# Fitting a minibinder to a Leviviricetes coat protein

A protein surface that mixes greasy side chains with charged and polar groups poses a chemical problem. A binder gains by covering the nonpolar parts, but it must compensate every polar group that it deprives of water. The site considered here, on a Leviviricetes coat protein, is such a surface: its strands carry valine and isoleucine beside arginine and glutamate, and its loops add aspartate, asparagine and tyrosine.

Target sequence: MSLADPAVLDFNGTPKSLIRVRQDNYSSEYVKVETNQEFRLNVRNTSYQDKKRGGRVVNRHNIELIQTIYPIAPALTNTVRKVYVVLENDQGDTLADPVITGTALLNFLSGSSGANLTKTLNYES

Starting minibinder, 67 residues: GLELEFNFNASTGKLRMRLRDEKGNILASAEFEPLKDESPEQQAEGMARLVSAFLEVAKEIIEAMAQ

Modelled complex:
């Protein structure tokens, strides 16, 4: 089971369809090629043992969006915008509950047209 | 004129495709890197999808410049 293919992300009312180009058991990569830029969505699922809690297994899920805008001469380097979310859940926990926690944070960040994202970019805390 | 670049690294299986203008600006770019845990058929499908997506954008750019 995987995320939708294409993965459709909405950029201020413009949907962009990122097609899946790589997948293994625990990861995938989706791409949208455009004039002067590209978007990549990377999904990675791993786990580790938390020594502070007796070696409890924690599942780690990283979903990362990277926008790369190519330079126009005389500029020499890319402009890069990278945003990622990491959700960690203890193995054996009821998945609906970590989803509630994750949704609360994501709604706080995206609400009111991204006001809290804008505040964060302006070093407000 | 425009420059269409295809670079394949036989050691890694990576394919990079780029369209550049006369000043060297990258008008479009796509890079494919196979995963070793994918079957050859899956790798070929992923590559074909990315190549098709790149060529579609390159065609649009070329057509726009012809107008």
């Amino acid at each position: 089971m995987s995320l939708a293919d294409p993965a459709v992300l909405d950029f201020n009312g413009t949907p962009k369809s990122l097609i899946r180009v790589r997948q293994d058991n625990y990861s995938s990569e989706y791409v949208k090629v455009e004039t002067n830029q590209e978007f990549r969505l990377n999904v990675r699922n791993t786990s580790y043992q938390d020594k502070k809690r007796g070696g409890r297994v924690v599942n780690r899920h990283n979903i990362e969006l990277i926008q790369t805008i190519y330079p126009i001469a005389p500029a020499l380097t890319n402009t890069v915008r990278k945003v990622y979310v990491v959700l960690e859940n203890d193995q054996g926990d009821t998945l609906a509950d970590p989803v509630i926690t994750g949704t609360a944070l994501l709604n706080f960040l995206s609400g009111s047209s991204g006001a809290n994202l804008t505040k964060t970019l302006n070093y407000e805390s | 004129g425009l420059e269409l670049e295809f670079n394949f690294n036989a050691s890694t299986g990576k394919l990079r495709m780029r369209l550049r203008d006369e000043k060297g600006n990258i008008l479009a770019s796509a890079e494919f890197e196979p995963l070793k845990d994918e079957s050859p058929e899956q790798q070929a499908e992923g590559m074909a999808r990315l190549v098709s997506a790149f060529l579609e954008v390159a065609k649009e750019i070329i057509e726009a410049m012809a107008q």

All structures and outcomes below come from computer prediction, and none has been measured in an experiment.

The binder meets the target with its third strand, the loops on either side of that strand, and its helix. Each trial mutates the reference, meaning the best design so far, and is judged against it. The starting design is the first reference, and all mutations are in the binder.

## Trial 1: F54L

F54, in the binder's helix, only grazes target V33. Replacing it with leucine is predicted to destabilize the complex greatly, and the variant cannot be placed reliably on the target. So slight a contact does not explain the loss, although the ring may help support the binder's own fold.

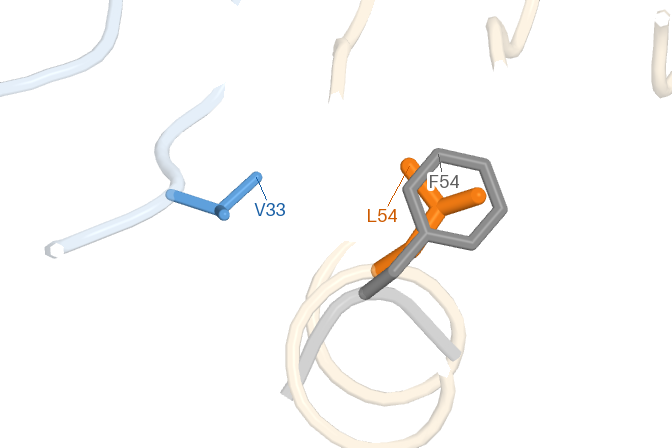
F54L beside target V33, with the old side chain in gray, the new one in orange and the target in blue. The close-ups each come from a single predicted structure, whose polar contacts are dashed; the text goes by what most predictions agree on, which may be fewer bonds.

## Trial 2: S29D and R49V

Binder S29, in the strand, rests against target Y70. R49, in the helix, forms a salt bridge with target D5, lies against I19 and hydrogen-bonds to the backbone of R20. The double mutant ranks far worse and has no dependable docked position. Valine cannot replace arginine's polar interactions, which is a plausible cause, but the new aspartate may also contribute.

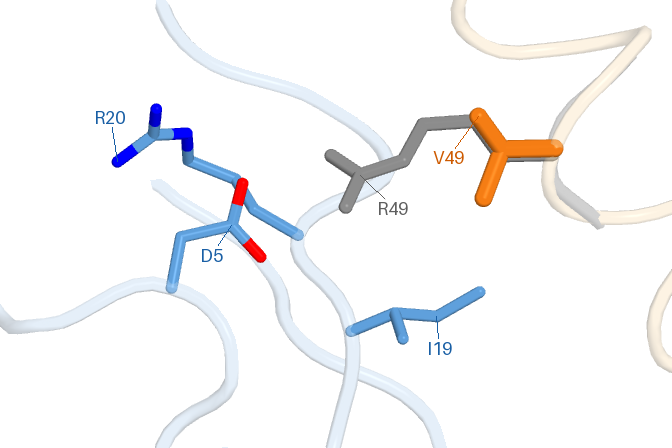
R49V laid onto the reference pose, with target D5, I19 and R20.

## Trial 3: L35F and F54Y

Binder loop residue L35 lies across target R22, Q23 and D24, while F54 sits at the fringe of target V33. Enlarging both is predicted to be strongly deleterious, and no convincing complex emerges. Phenylalanine may crowd the loop, or the tyrosine hydroxyl may disturb packing around the helix.

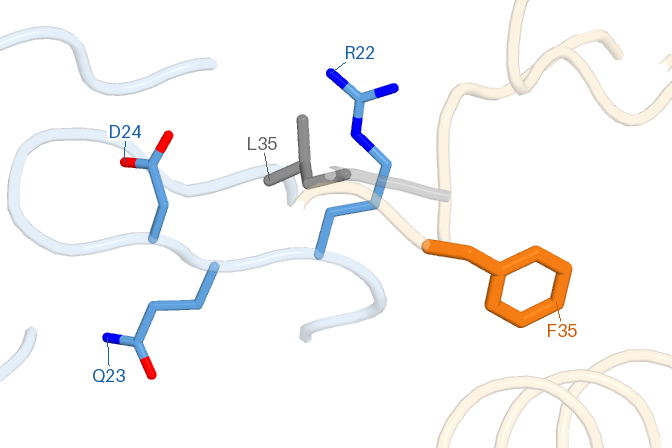
L35F laid onto the reference pose, with target R22, Q23 and D24.

## Trial 4: L50I

L50, in the binder's helix, covers target V21 and V31. Exchanging it for its isomer is predicted to be neutral, so leucine stays. Isoleucine still meets V31, though no longer V21, which suggests that this patch accepts some change of shape in a large nonpolar side chain.

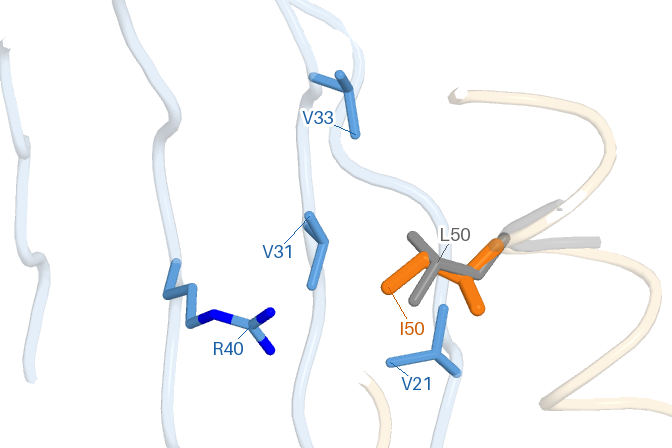
L50I with target V21, V31, V33 and R40.

## Trial 5: L27V and L50Q

Binder L27 shares a backbone hydrogen bond with target N36, and L50 covers target V21 and V31. With valine and glutamine in their places, predicted binding is far weaker, and the binder's placement becomes uncertain. Valine could in principle keep a backbone bond, so the polar amide on a greasy patch is the likelier cause, although the pair is not separated.

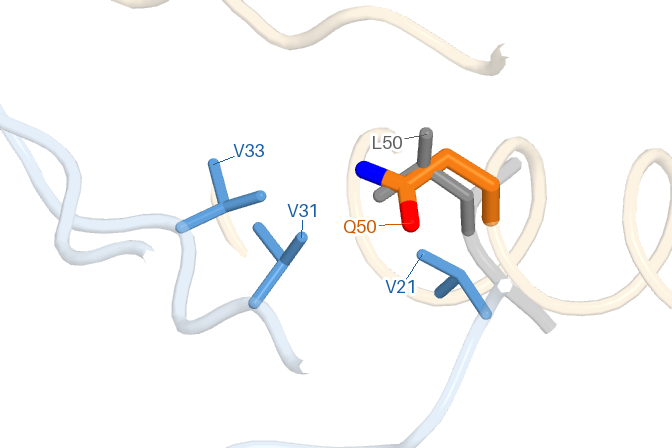
L50Q laid onto the reference pose, with target V21, V31 and V33.

## Trial 6: I26E and E38L

These mutations reverse the character of two binder loop residues. I26 leans on target Y70, and E38 touches target Q23 and hydrogen-bonds to its backbone. The variant ranks far worse, with no trustworthy binding mode. Either change could be responsible: glutamate is a poorer cover for an aromatic ring, and leucine's side chain cannot hydrogen-bond.

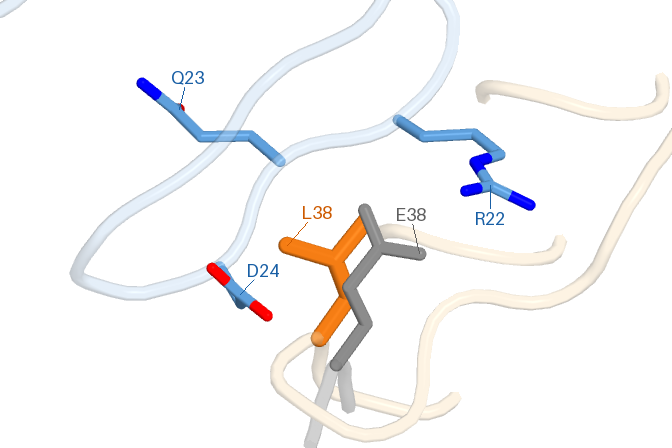
E38L laid onto the reference pose, with target R22, Q23 and D24.

## Trial 7: F32R and E33R

F32, in the binder's strand, brushes target V21, and the backbone of neighboring E33 hydrogen-bonds to target R22. Changing both to arginine is predicted to stabilize the complex, and this variant becomes the reference.

R32 hydrogen-bonds to the backbone of target V21 and lies against R22, while R33 keeps the existing backbone bond. Binder E38 loses its packing against target Q23, as does binder L50 against target V31. The gain may come from satisfying a backbone group that phenylalanine cannot, but the charge reversal at position 33 could share the credit.

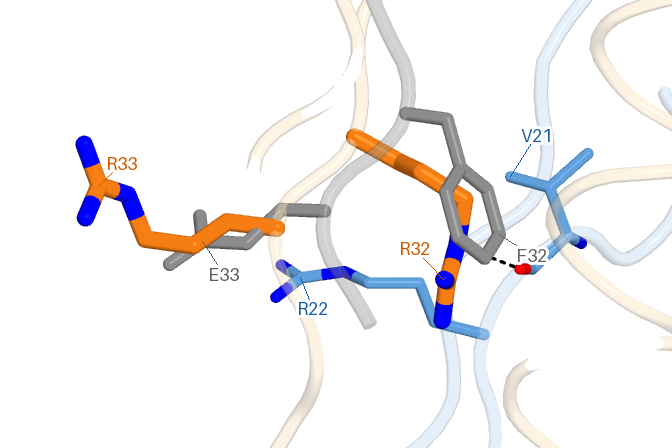
F32R and E33R with target V21 and R22.

## Trial 8: L35G

Glycine removes the binder side chain that spans target R22, Q23 and D24. Predicted binding is stronger, and L35G is carried forward.

G35 only skims R22 and D24, but the backbone of binder K36 now hydrogen-bonds to target D24. Binder E38 replaces D37 as the like charge near that aspartate, and R32's packing and R33's hydrogen bond with target R22 disappear. A smaller, more flexible residue probably lets the loop settle with its backbone against the target.

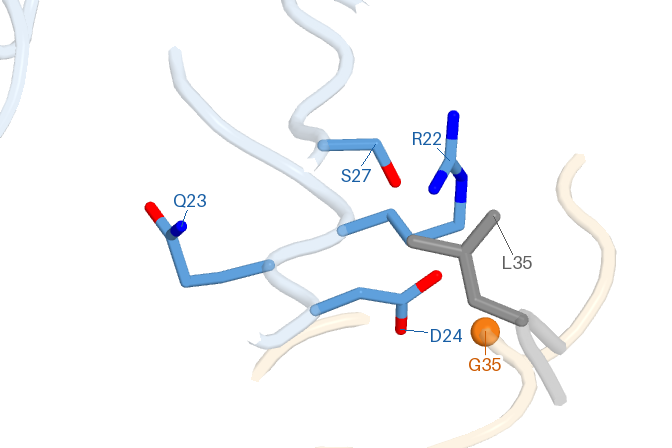
L35G with target R22, Q23, D24 and S27.

## Trial 9: R32E

Binder R32 hydrogen-bonds to the backbone of target V21. Reversing its charge is predicted to be highly deleterious. The binder shifts, and E32 finds no lasting partner. Arginine can donate a hydrogen bond to a backbone carbonyl, whereas a carboxylate cannot, which may account for the loss.

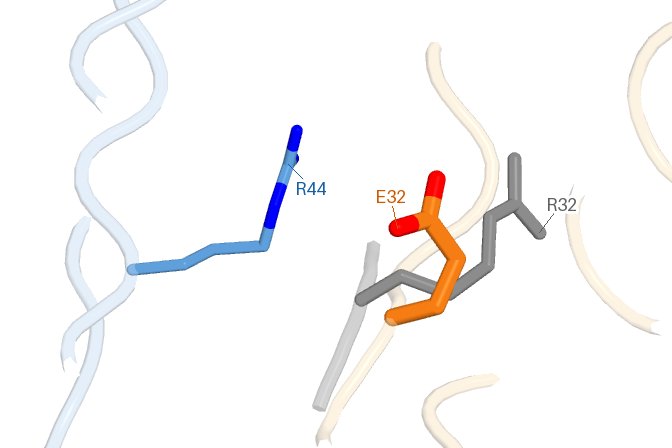
R32E with target R44, the old binder laid onto the new pose.

## Trial 10: R49S and V57I

In the binder's helix, R49 holds target D5 and the R20 backbone, and V57 sits against target V33 and E34. Together, serine and isoleucine are predicted to destabilize the complex severely.

I57 keeps the same partners. S49 touches target V21 but makes neither of arginine's polar interactions, and a new hydrogen bond from binder S29's backbone to target Y70 evidently does not compensate. As in trial 2, suspicion falls on losing R49, though again a second mutation clouds the result.

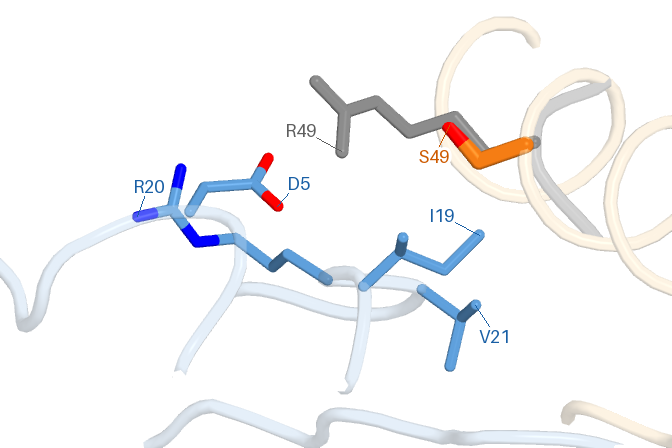
R49S with target D5, I19, R20 and V21.

## Trial 11: L27E and G35W

Binder L27 pairs with target N36 backbone to backbone, and G35 is in faint contact with target R22 and D24. The variant ranks far worse.

E27 preserves the backbone bond, W35 spreads over target R22, D24 and S27, and binder R33 regains its bond to R22. However, binder K36 loses its bond to target D24, and E38 releases target R22 and the Q23 backbone. Tryptophan's bulk probably displaces the loop, although the charge at position 27 may also cost something.

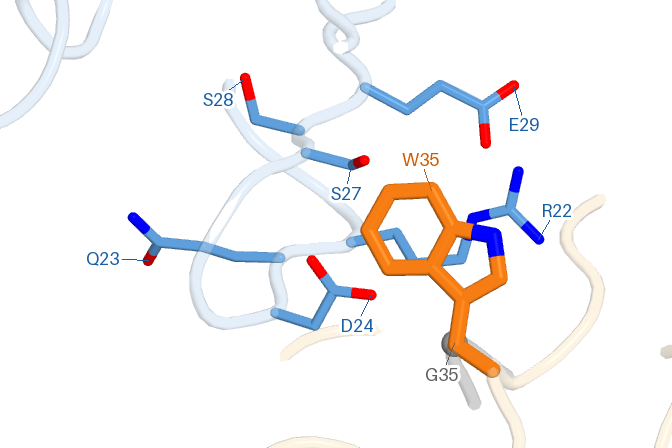
G35W with target R22, Q23, D24, S27, S28 and E29.

## Trial 12: L50T

In this reference, binder L50 rests against target V21. With threonine there, predicted binding is much weaker. The binder docks differently, and T50 has no persistent contact with the target. Since isoleucine is tolerated in trial 4, threonine's smaller size and polar hydroxyl are likelier causes than its branching.

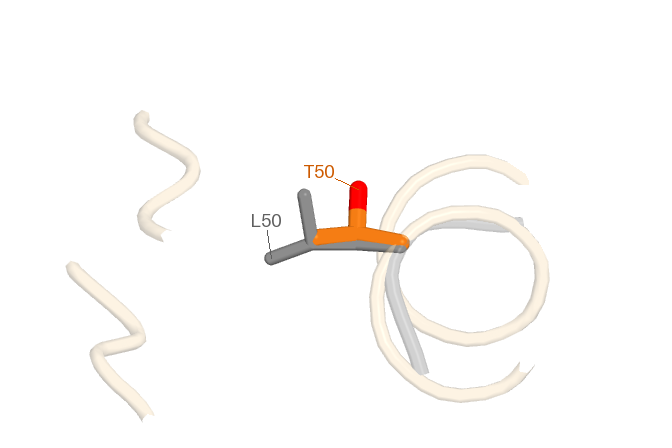
L50T, the old binder laid onto the new pose, with no target residue near enough to draw.

## Trial 13: Q42E and A64E

Two binder helix residues become glutamate: Q42, which just reaches target Q23, and A64, which has no regular target partner. The pair is predicted to be deleterious, though less so than the preceding losses. Neither position changes its contacts, and binder E38 merely ceases to lie near target D24, so the contacts leave this result unexplained.

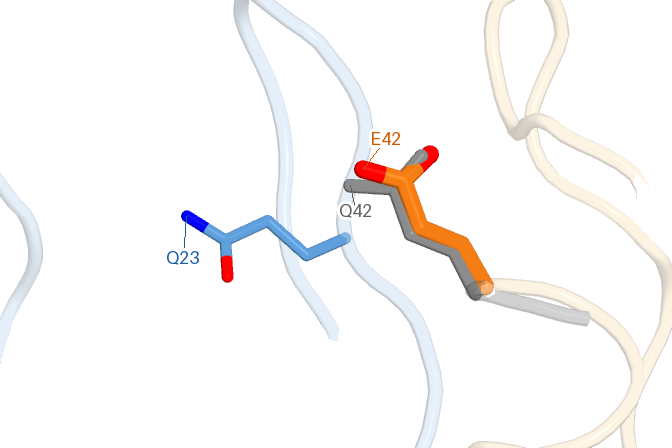
Q42E beside target Q23.

## Trial 14: V57A

Binder V57 lies against target V33 and E34. Trimming it to alanine leaves predicted binding about the same, and the reference keeps valine. A57 reaches the same residues, while binder A53 gains contact with target I19 and binder E56 forms a salt bridge with target K32. These additions may offset the smaller side chain.

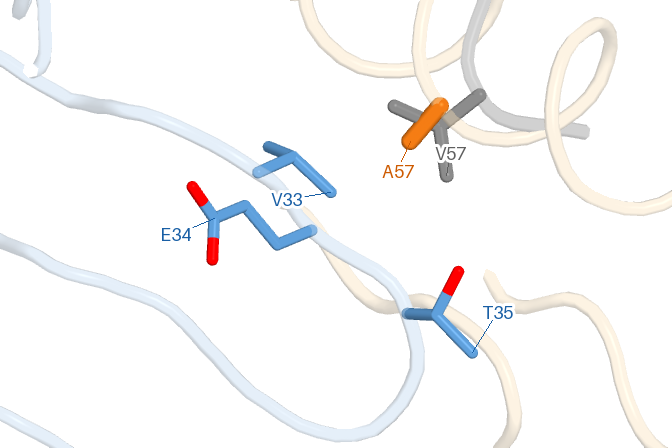
V57A with target V33, E34 and T35.

## Trial 15: R33S and Q42N

Binder R33 and Q42 make only marginal contact with target R22 and Q23, respectively. Shortening both is predicted to be beneficial, and the variant becomes the reference. S33 remains marginal, but N42 hydrogen-bonds to the Q23 backbone. The shorter amide seems better placed for that bond, although a contribution from serine cannot be excluded.

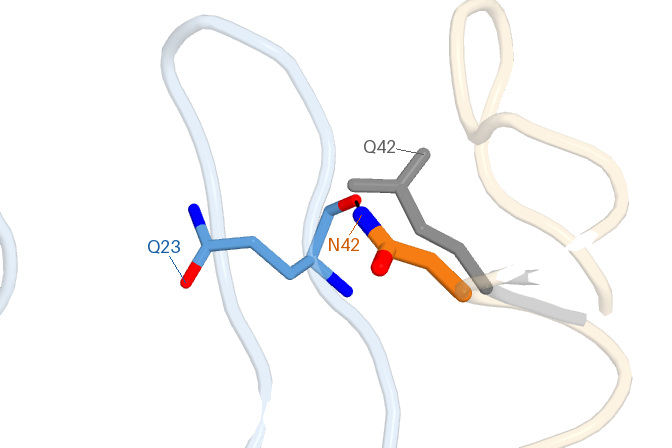
Q42N beside target Q23.

## Trial 16: A28M and R32M

In the binder's strand, A28 grazes target E34 and R32 bonds to the backbone of target V21. With methionine at both positions, the design ranks far worse.

M28 brushes target V33, E34, T35 and Y70, and M32 touches V21 without the hydrogen bond. Binder R49 meets target I19 but nears the like charge of R20, and binder V57 leaves target V33. The result fits a need for a donor at position 32, though crowding at position 28 is also possible.

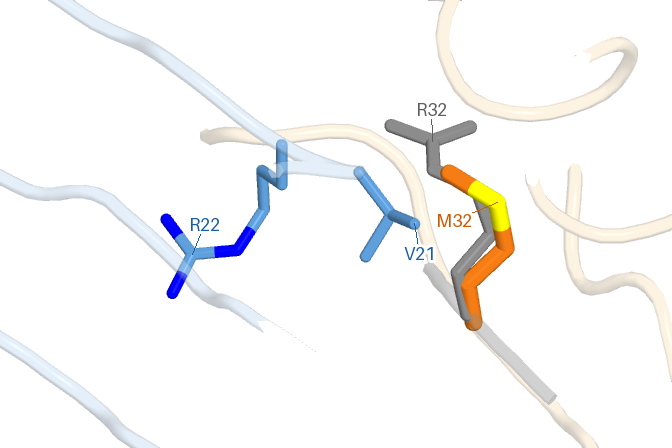
R32M with target V21 and R22.

## Trial 17: S33F and N42E

Binder S33 lies at the edge of target R22, and N42 bonds to the backbone of target Q23. The two mutations are predicted to destabilize the complex greatly. F33 adds no firm contact, E42 loses the hydrogen bond, and binder E38 no longer rests against Q23. Losing the amide donor is a likely reason, but the phenylalanine is not tested alone.

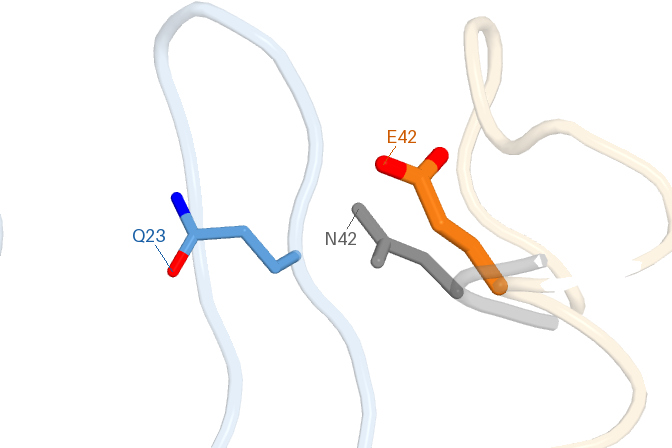
N42E beside target Q23.

## Trial 18: A30K

A30, in the binder's strand, makes light contact with target V33. Lysine makes predicted binding far weaker. The binder adopts another pose, in which K30 has no consistent target partner. A long, charged side chain probably cannot be accommodated where a methyl group faces a valine.

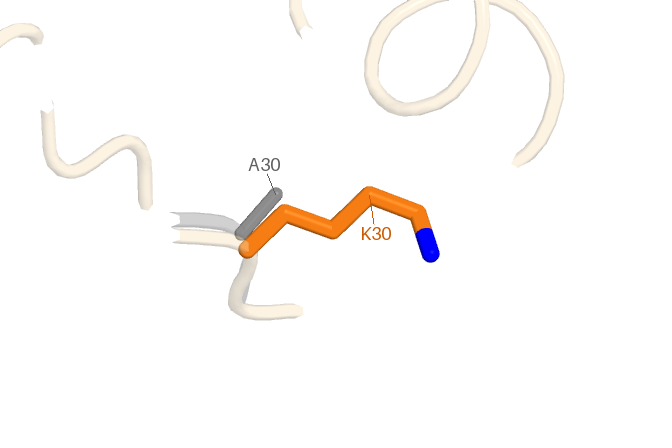
A30K, the old binder laid onto the new pose, with no target residue near enough to draw.

## The final design

The best design is the reference from trial 15. It carries F32R, E33S, L35G and Q42N, ranks far better than the start, and has a confidently predicted interface.

Final sequence: GLELEFNFNASTGKLRMRLRDEKGNILASAERSPGKDESPENQAEGMARLVSAFLEVAKEIIEAMAQ

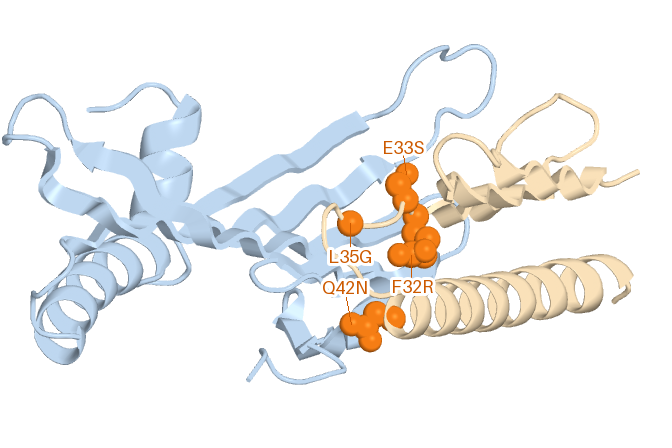
The final complex, with the target in pale blue, the binder in pale orange and the side chains that differ from the start as orange spheres.

## What this target wants from a binder

The predictions favor hydrogen bonds to the target's backbone from R20 to Q23, supplied by binder R49, R32, E38 and N42. Arginine appears to suit position 32 as a donor and position 49 as a partner for target D5 too, while a short amide suits position 42. Glycine is favored at position 35, probably because it lets the loop backbone reach target D24.

Nonpolar contacts complete the modelled interface. Binder position 50 favors leucine or isoleucine over the target's valines, position 57 accepts valine or alanine, and F54 and A30 are best retained despite their slight contacts. Binder N25, I26 and S29 engage the target loop from Y70 to A73, the backbones of L27 and E31 bond to target N36 and R40, and I61 covers target T35, although no trial isolates their preferences.

The predictions disfavor an acid at binder position 32, a polar residue at 50 and lysine at 30. With less certainty, because the mutations come in pairs, they also disfavor aromatic bulk at 35, glutamate at 42 and the loss of arginine at 49.